# Fitting a nanobody to a MarR-type helical surface

How do you grip a surface where an exposed tryptophan and small hydrophobic residues sit among polar side chains? This site on a bacterial HTH marR-type domain-containing protein combines such a helix with a nearby polar loop, so a binder has to cover nonpolar surface while satisfying the hydrogen-bonding groups it buries. All structures and outcomes here are computed predictions, and real binding may differ.

Target sequence: MHEKLPHSNREMFSLLSDLSRAVRCCQQEAVFCEDLTFSQFFILDLVAEKGQLRLSELHKILSVDKSTTTRLVSPLVKQGLVRRLKSNQDSRAITLALTKEGESVRKRVWACISRFVDVIQTGIPEKKRAEVYKGVKIFLHAMWNACAAGPCRV

Starting nanobody: QVQLQESGGGLVQAGESLRLSCAASGGTLSINYMGWFRQAPGKEREFVASILGYTGSTYAMDFVKGRFTISRDNSKNTLYLQMNSLKPEDTAVYYCAAFSMTQSGSGQQVKFYWGQGTQVTVSS

Backbone model:
Amino acid sequence: MHEKLPHSNREMFSLLSDLSRAVRCCQQEAVFCEDLTFSQFFILDLVAEKGQLRLSELHKILSVDKSTTTRLVSPLVKQGLVRRLKSNQDSRAITLALTKEGESVRKRVWACISRFVDVIQTGIPEKKRAEVYKGVKIFLHAMWNACAAGPCRV
Amino acid sequence: QVQLQESGGGLVQAGESLRLSCAASGGTLSINYMGWFRQAPGKEREFVASILGYTGSTYAMDFVKGRFTISRDNSKNTLYLQMNSLKPEDTAVYYCAAFSMTQSGSGQQVKFYWGQGTQVTVSS
């Protein structure tokens, strides 16, 4: 195989490392509104979209273990943003639903996220916005495909 | 344990269509990543198309551009590959891959699962 790739392995590693740090920064900045993390807002948004969401489905959507899912959800319940609906027939059938306060908080946090995302987009030259979005999408697929095929996961 | 089962392969003539399916059993797949790969005789396995996240973002390689469409039905836990305008060069075993997490007594395991493959043969 010829080495015809446009970027060195060190350049690509640096890009991935910088991307990881930037995403973490965005998560911290985006959810500073109302003291929710990005993952916690994502949970509120998912529950709102589906109306009700089984806890078993949530952990799979997030691609995290059950203990991490519980750690993310429990503060939302304690704050009165999410309520648990429990089945007497099967304790594994715990379902999440938003409270009225949860929906109100979701809307306020979305307004904060929207302003933040607007700043990101306006920071990209207008003529390149569509191209950049498409390029990032392709890059994300390439990263996941490499993980699926590569030895580091097998 | 999660098992993936491809179906829908077969023998077709050039220009015809096939729809491949990949169904999970023994568990529910994460929607973070599902993909199709293929391996022709004597060649290395190559990526074909993938679908990411709860938004369903899709991407397909240029060699199937406009001919293959990946999709999924979350209610049926099934991944699809619609293959149109098939060419003899598309002859291969097609594999689905999915990202999954499993709980064990000592912790969580993160693993990509692969199906057994389904043969697609396109005659001229």

Numbering is sequential along each chain, with no antibody scheme. Each candidate is built on the baseline, meaning the best design so far.

## 1. Leu29Glu/Phe99Val/Gly105Asp/Phe112Pro

Introduced into the binder, Leu29Glu/Phe99Val/Gly105Asp/Phe112Pro gives a greatly improved predicted affinity and becomes the baseline. In CDR3, Val99 takes over the target patch that Phe112 covered (Trp144, Cys147 and Ala148), while Pro112 rests against target Ala148 and Arg153. Asp105 gains a salt bridge to target Arg71, and Glu29 in CDR1 meets target Lys60. Removing two bulky rings may let the loop sit better, but no substitution can be credited alone.

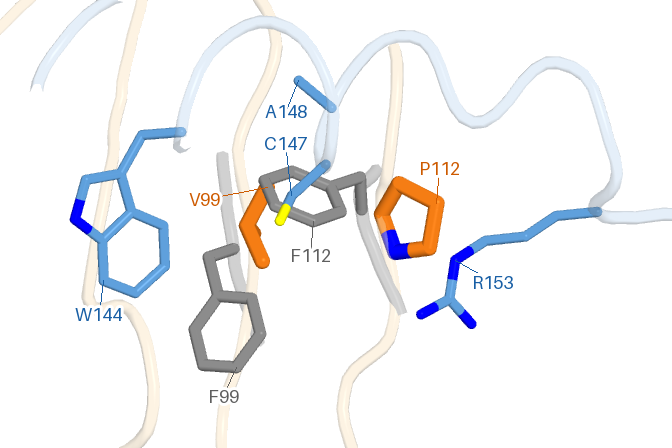
Phe112Pro and Phe99Val by target Trp144, Cys147, Ala148 and Arg153, with the old binder overlaid on the new pose (old side chains gray, new orange, target residues blue). In every panel, a dashed line is a polar contact in that particular model; the text counts only contacts that most of the models share.

## 2. Ile31Phe/Asn32Asp/Leu52Phe/Met101Leu

Modeling suggests that Ile31Phe/Asn32Asp/Leu52Phe/Met101Leu greatly loosens binding versus the baseline. Binder Asn32, Leu52 and Met101, one from each CDR, all touch target Trp144 in the baseline, so its surroundings are probably disturbed. The candidate has no reliable pose in which to check that.

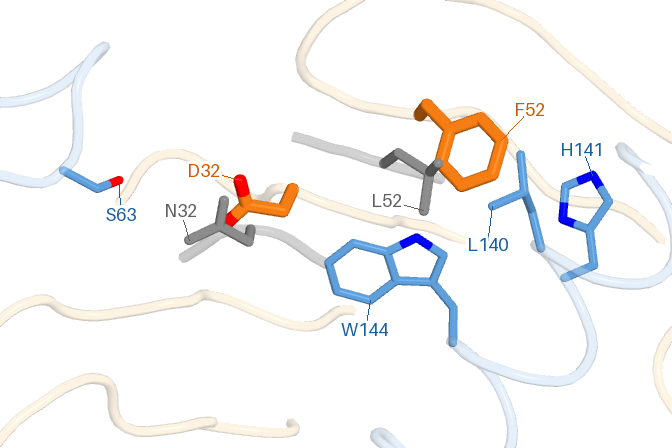
Leu52Phe and Asn32Asp with target Ser63, Leu140, His141 and Trp144.

## 3. Tyr33Leu/Thr58Tyr/Tyr59Thr/Ala97Tyr

When you put Tyr33Leu/Thr58Tyr/Tyr59Thr/Ala97Tyr into the binder, predicted affinity falls sharply. Two interface rings disappear: Tyr33 from target Trp144, Asn145 and Ala148, and Tyr59 from target Ile138 and His141. That is a plausible cause, although the new complex is too uncertain to inspect.

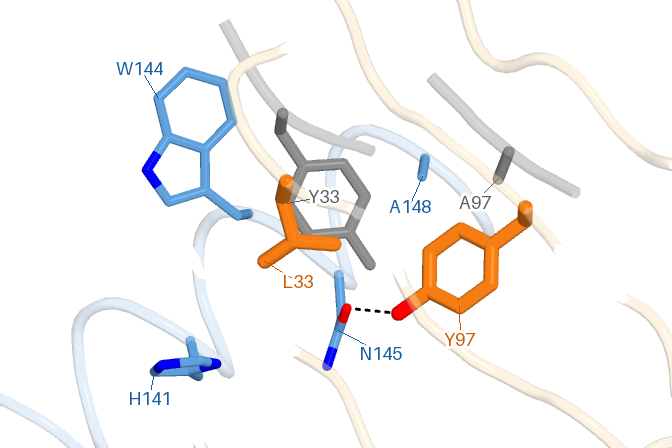
Tyr33Leu and Ala97Tyr near target His141, Trp144, Asn145 and Ala148.

## 4. Ser57Pro

Introduced into CDR2, Ser57Pro compromises predicted affinity. Serine hydrogen-bonds to target His141, whereas proline, with neither a hydroxyl nor a backbone NH, only grazes it. The lost bond is the likely cost.

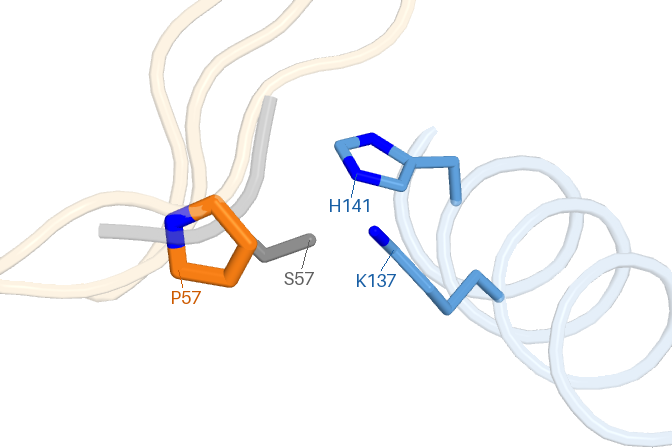
Ser57Pro beside target Lys137 and His141.

## 5. Val99Pro

Modeling suggests that Val99Pro makes binding much looser, leaving no trustworthy placement. The binder's valine covers target Trp144, Cys147 and Ala148. Proline is similar in size but restricts the backbone, which may distort the base of CDR3.

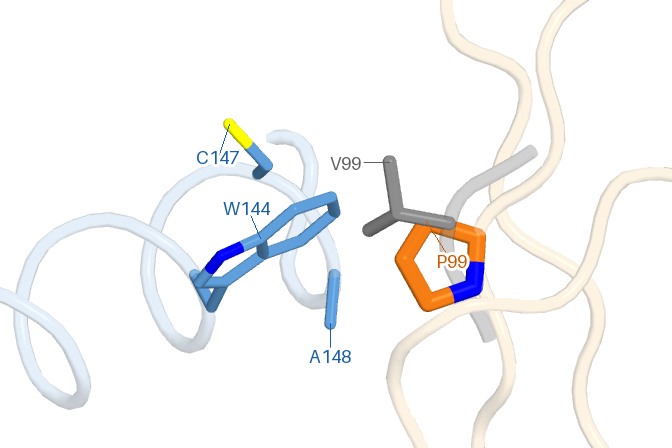
Val99Pro with target Trp144, Cys147 and Ala148.

## 6. Asn32Arg

When you put Asn32Arg into CDR1, predicted affinity holds, and the baseline is unchanged. Arginine keeps the hydrogen bond to target Ser63 and the contact with Trp144, adding a bond to the target's Ile61 backbone. Binder Asp105, however, now lies near target Asp65, and repulsion may offset the gain.

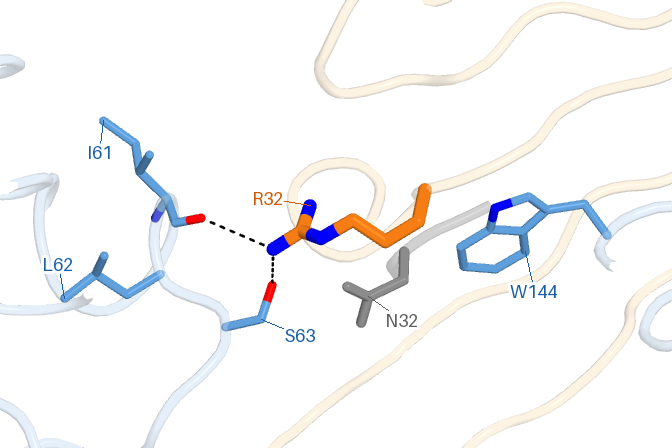
Asn32Arg among target Ile61, Leu62, Ser63 and Trp144.

## 7. Tyr33Arg

Introduced alone, Tyr33Arg severely compromises predicted affinity, and no dependable pose emerges. This CDR1 tyrosine lies against target Trp144, Asn145 and Ala148 and hydrogen-bonds to Asn145. A flexible, charged side chain is presumably a poor substitute for a flat ring there.

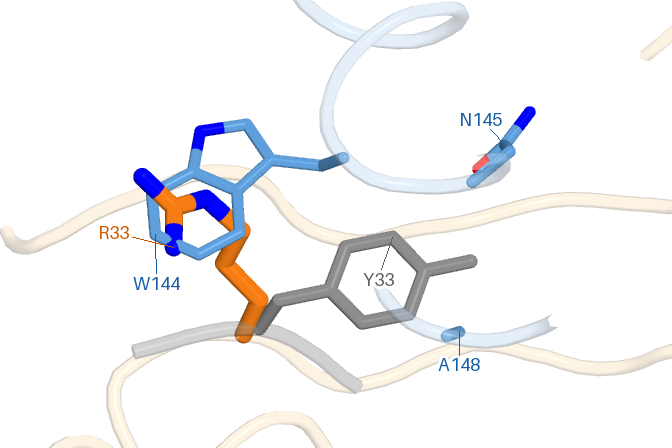
Tyr33Arg overlaid on the earlier pose, with target Trp144, Asn145 and Ala148.

## 8. Ile51Ser/Ser57Thr/Val99Ile/Met101Leu

The modeled complex suggests that Ile51Ser/Ser57Thr/Val99Ile/Met101Leu loosens binding. The substituted positions keep their contacts, and Thr57 even adds target Lys137. Elsewhere, binder Leu52 loses target Leu140 and binder Pro112 loses target Ala148, so the combination may shift the surrounding fit.

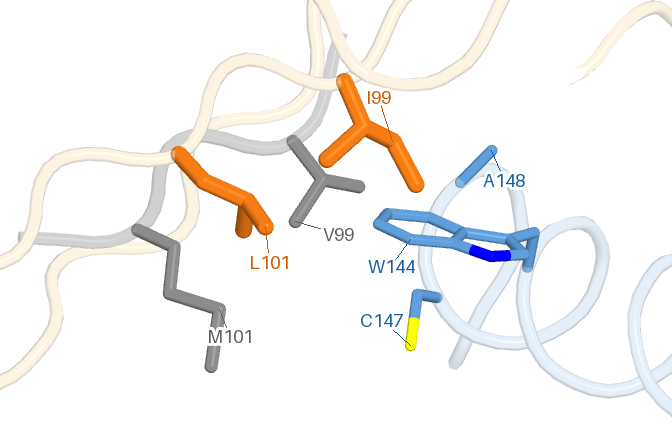
Val99Ile and Met101Leu by target Trp144, Cys147 and Ala148.

## 9. Ile51Leu

When you put Ile51Leu into CDR2, expected affinity stays about level, and the substitution is not kept. Either side chain only brushes target His141. Binder Pro112 loses its contact with target Arg153, apparently at little cost.

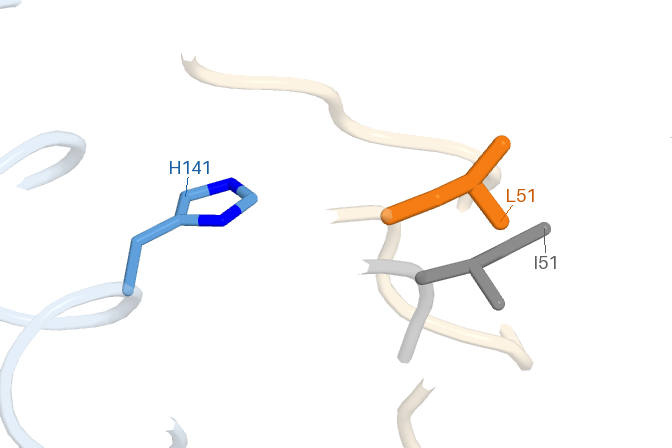
Ile51Leu near target His141.

## 10. Asn32Lys/Met101Ile/Thr102Glu/Gln103Phe

Introduced together, Asn32Lys/Met101Ile/Thr102Glu/Gln103Phe improves predicted affinity, and all four are carried forward. Phe103 lies against target Val64 and Asp65, where glutamine made only glancing contact with the loop. Ile101 adds packing and a backbone hydrogen bond to target Ser63, Lys32 bonds to the target's Ile61 backbone, and Glu102 has no lasting partner. Since arginine at 32 made the same bond without benefit, the CDR3 changes may matter more, though none is isolated.

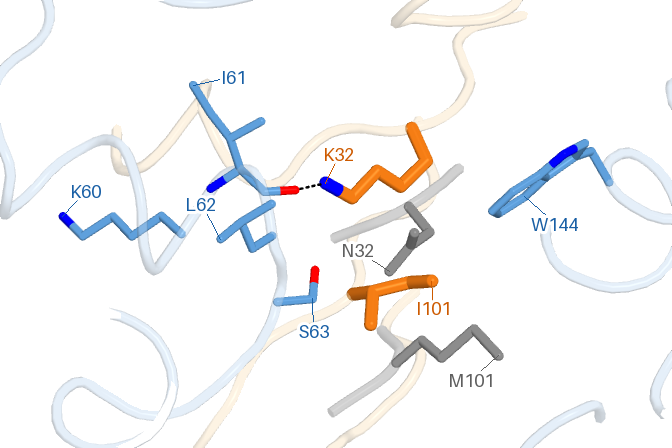
Asn32Lys and Met101Ile with target Lys60, Ile61, Leu62, Ser63 and Trp144.

## 11. Leu52Tyr

The modeled complex suggests that Leu52Tyr loosens binding versus the new baseline. Tyrosine keeps this CDR2 position on target Leu140, His141 and Trp144. Binder Tyr54 gains a hydrogen bond to target Glu49, but binder Ile101 loses its bond to target Ser63. The larger ring may nudge the binder out of position.

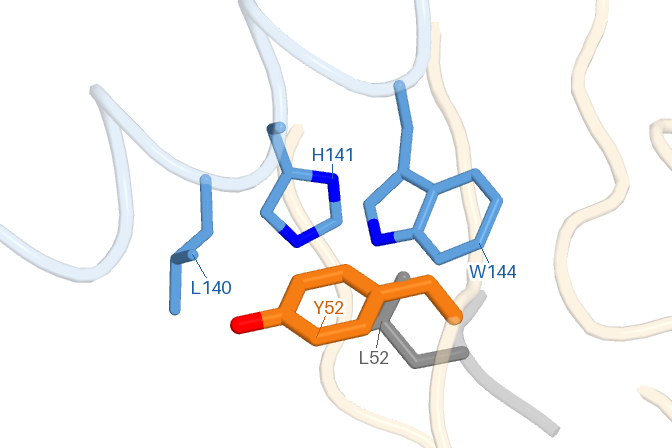
Leu52Tyr against target Leu140, His141 and Trp144.

## 12. Ala97Phe

When you put Ala97Phe at the base of CDR3, predicted affinity falls. The ring reaches target Ala148, which alanine scarcely touched, but binder Tyr33 trades its contact there for target His141, and binder Ser57 loses a hydrogen bond to that histidine. The added bulk seems to displace useful neighbors.

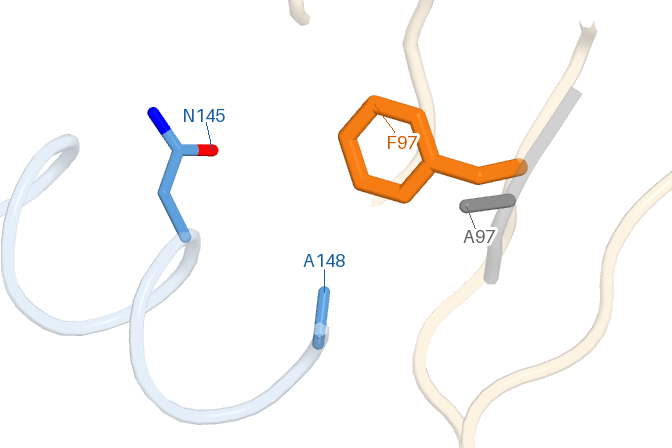
Ala97Phe beside target Asn145 and Ala148.

## 13. Gly107Arg

Introduced into CDR3, Gly107Arg improves predicted affinity and joins the baseline. Neither residue has a steady partner on the target. Binder Phe103 and Gln108 gain packing against target Ser63, while binder Lys32 loses its hydrogen bond there. An effect on loop shape is possible, but the contacts do not clearly explain the gain.

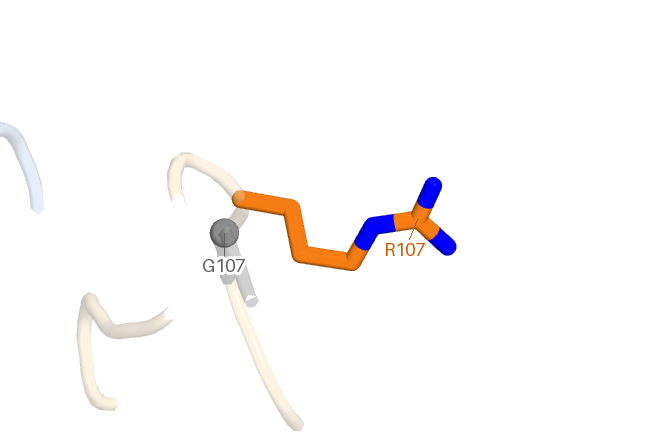
Gly107Arg, with no target residue close enough to draw.

## 14. Tyr33Glu/Tyr54Phe/Phe103Leu/Pro112Ala

Modeling suggests that Tyr33Glu/Tyr54Phe/Phe103Leu/Pro112Ala loosens binding drastically, with no credible docking. Glutamate puts a charge in place of the ring on target Trp144, and Phe54 lacks the hydroxyl for a bond to target Asp45. Candidate 7 makes position 33 the main suspect, though the other substitutions may contribute.

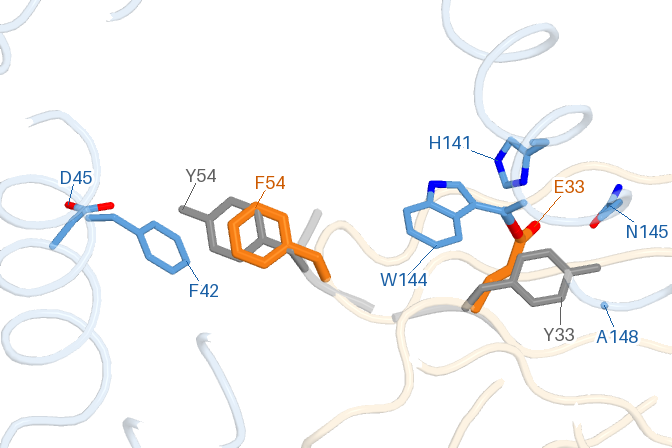
Tyr33Glu and Tyr54Phe with target Phe42, Asp45, His141, Trp144, Asn145 and Ala148.

## 15. Leu52Tyr

When you put Leu52Tyr into the baseline that now carries Arg107, predicted affinity falls again. Tyrosine keeps target Leu140 and Trp144 but loses His141, as does binder Ser50, and binder Tyr33 and Phe37 come away from target Ala148. The losses differ from before, yet both results suggest that the ring is too large.

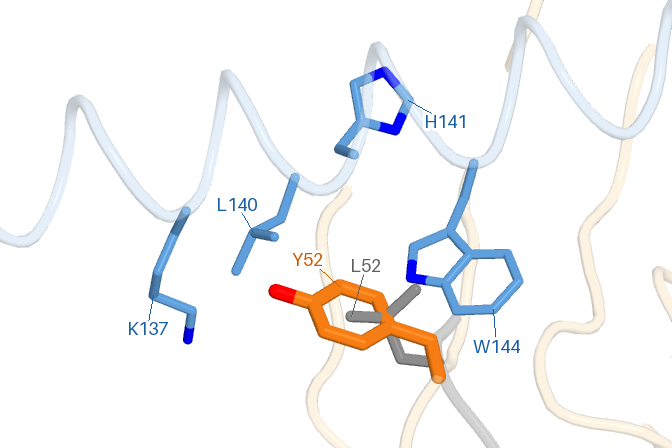
Leu52Tyr near target Lys137, Leu140, His141 and Trp144.

## 16. Ser30Gly/Ile51Leu/Tyr59Arg/Phe103Tyr

Introduced as a set, Ser30Gly/Ile51Leu/Tyr59Arg/Phe103Tyr lowers predicted affinity. Tyr103 adds a hydrogen bond to target Asp65 but leaves Ser63, and Arg59 still covers target Ile138 and His141. Gly30 gives up the bond to the target's Lys60 backbone, and binder Ser57 loses its backbone bond to target His141. These losses may outweigh the new bond.

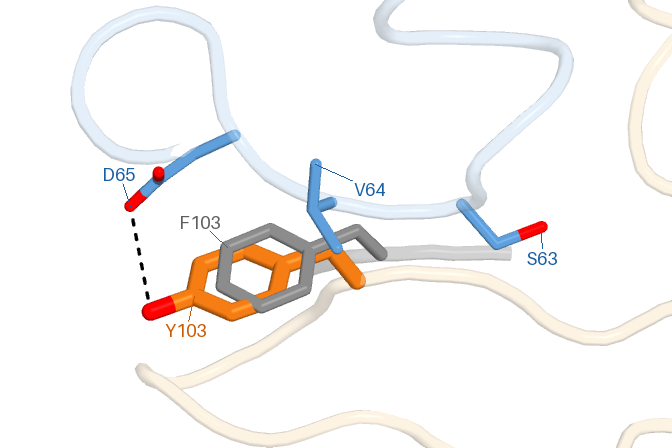
Phe103Tyr by target Ser63, Val64 and Asp65.

## 17. Ser30Glu/Tyr33Trp/Ser57His/Tyr59Trp

The modeled complex suggests that Ser30Glu/Tyr33Trp/Ser57His/Tyr59Trp weakens binding. Both tryptophans preserve the tyrosines' packing, but binder positions 30, 33 and 57 lose their hydrogen bonds to target Lys60, Asn145 and His141, respectively. Covering the surface apparently does not replace its polar pairing.

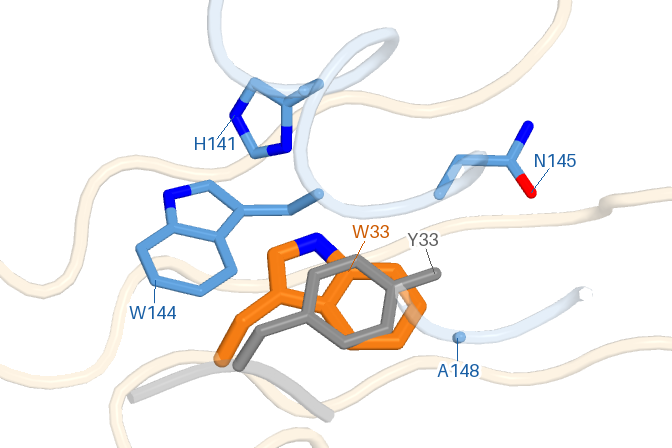
Tyr33Trp with target His141, Trp144, Asn145 and Ala148.

## 18. Ser57Leu/Ile101Met/Phe103Leu/Val110Gly

When you put Ser57Leu/Ile101Met/Phe103Leu/Val110Gly into the binder, predicted affinity drops steeply. Leu57 retains the backbone bond to target His141 but loses the side-chain one, and Met101 and Leu103 no longer pack against target Ser63. Position 110 has no steady target contact either way, though glycine may make CDR3 floppier. Their separate shares are unknown.

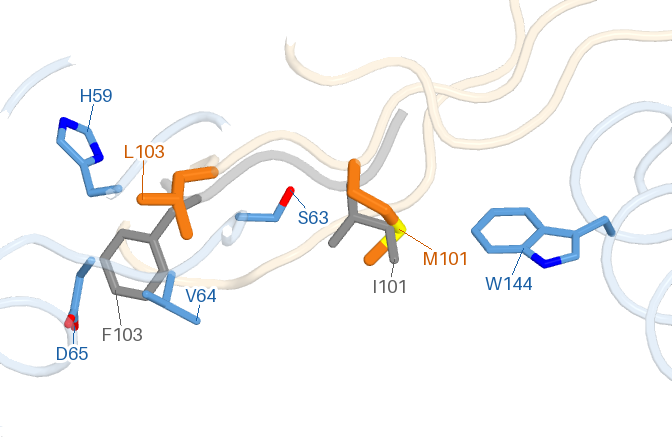
Phe103Leu and Ile101Met near target His59, Ser63, Val64, Asp65 and Trp144.

## What the predictions favor

The best design is candidate 13, which accumulates the substitutions of candidates 1, 10 and 13. It is predicted to bind far better than the start, with moderate confidence in its modeled interface.

Final nanobody: QVQLQESGGGLVQAGESLRLSCAASGGTESIKYMGWFRQAPGKEREFVASILGYTGSTYAMDFVKGRFTISRDNSKNTLYLQMNSLKPEDTAVYYCAAVSIEFSDSRQQVKPYWGQGTQVTVSS

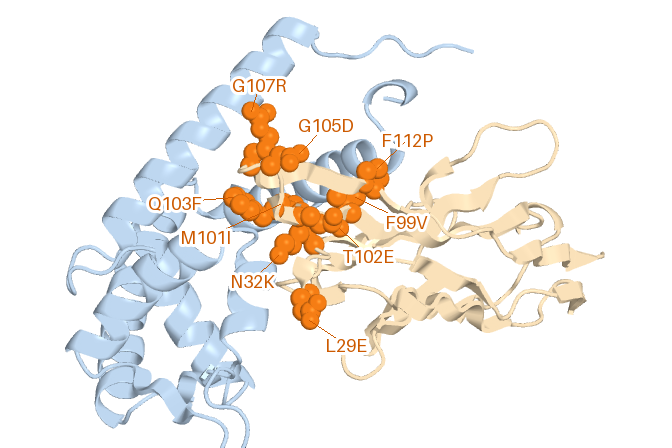
The final complex, with the target pale blue, the binder pale orange and side chains that differ from the start as orange spheres.

On the target helix bearing His141, Trp144, Asn145 and Ala148, the predictions favor closely sized hydrophobic side chains bordered by hydrogen bonds. In the binder, that means tyrosine at 33, leucine at 52 and a compact valine at 99, with Ser50 and Ser57 bonding to target His141 and Tyr59 lying alongside it.

At the target's Ser63 to Asp65 loop, they favor hydrophobic cover from CDR3, supplied here by Ile101 and Phe103, while CDR1 bonds to the adjacent target backbone. Binder position 32 accepts a long basic side chain, and arginine at 107 appears to help indirectly.

The predictions argue against a charge at binder position 33, proline at 57 or 99, and aromatic bulk at 52 or 97. Be wary, too, of any new contact that comes at the expense of the hydrogen bonds to target His141.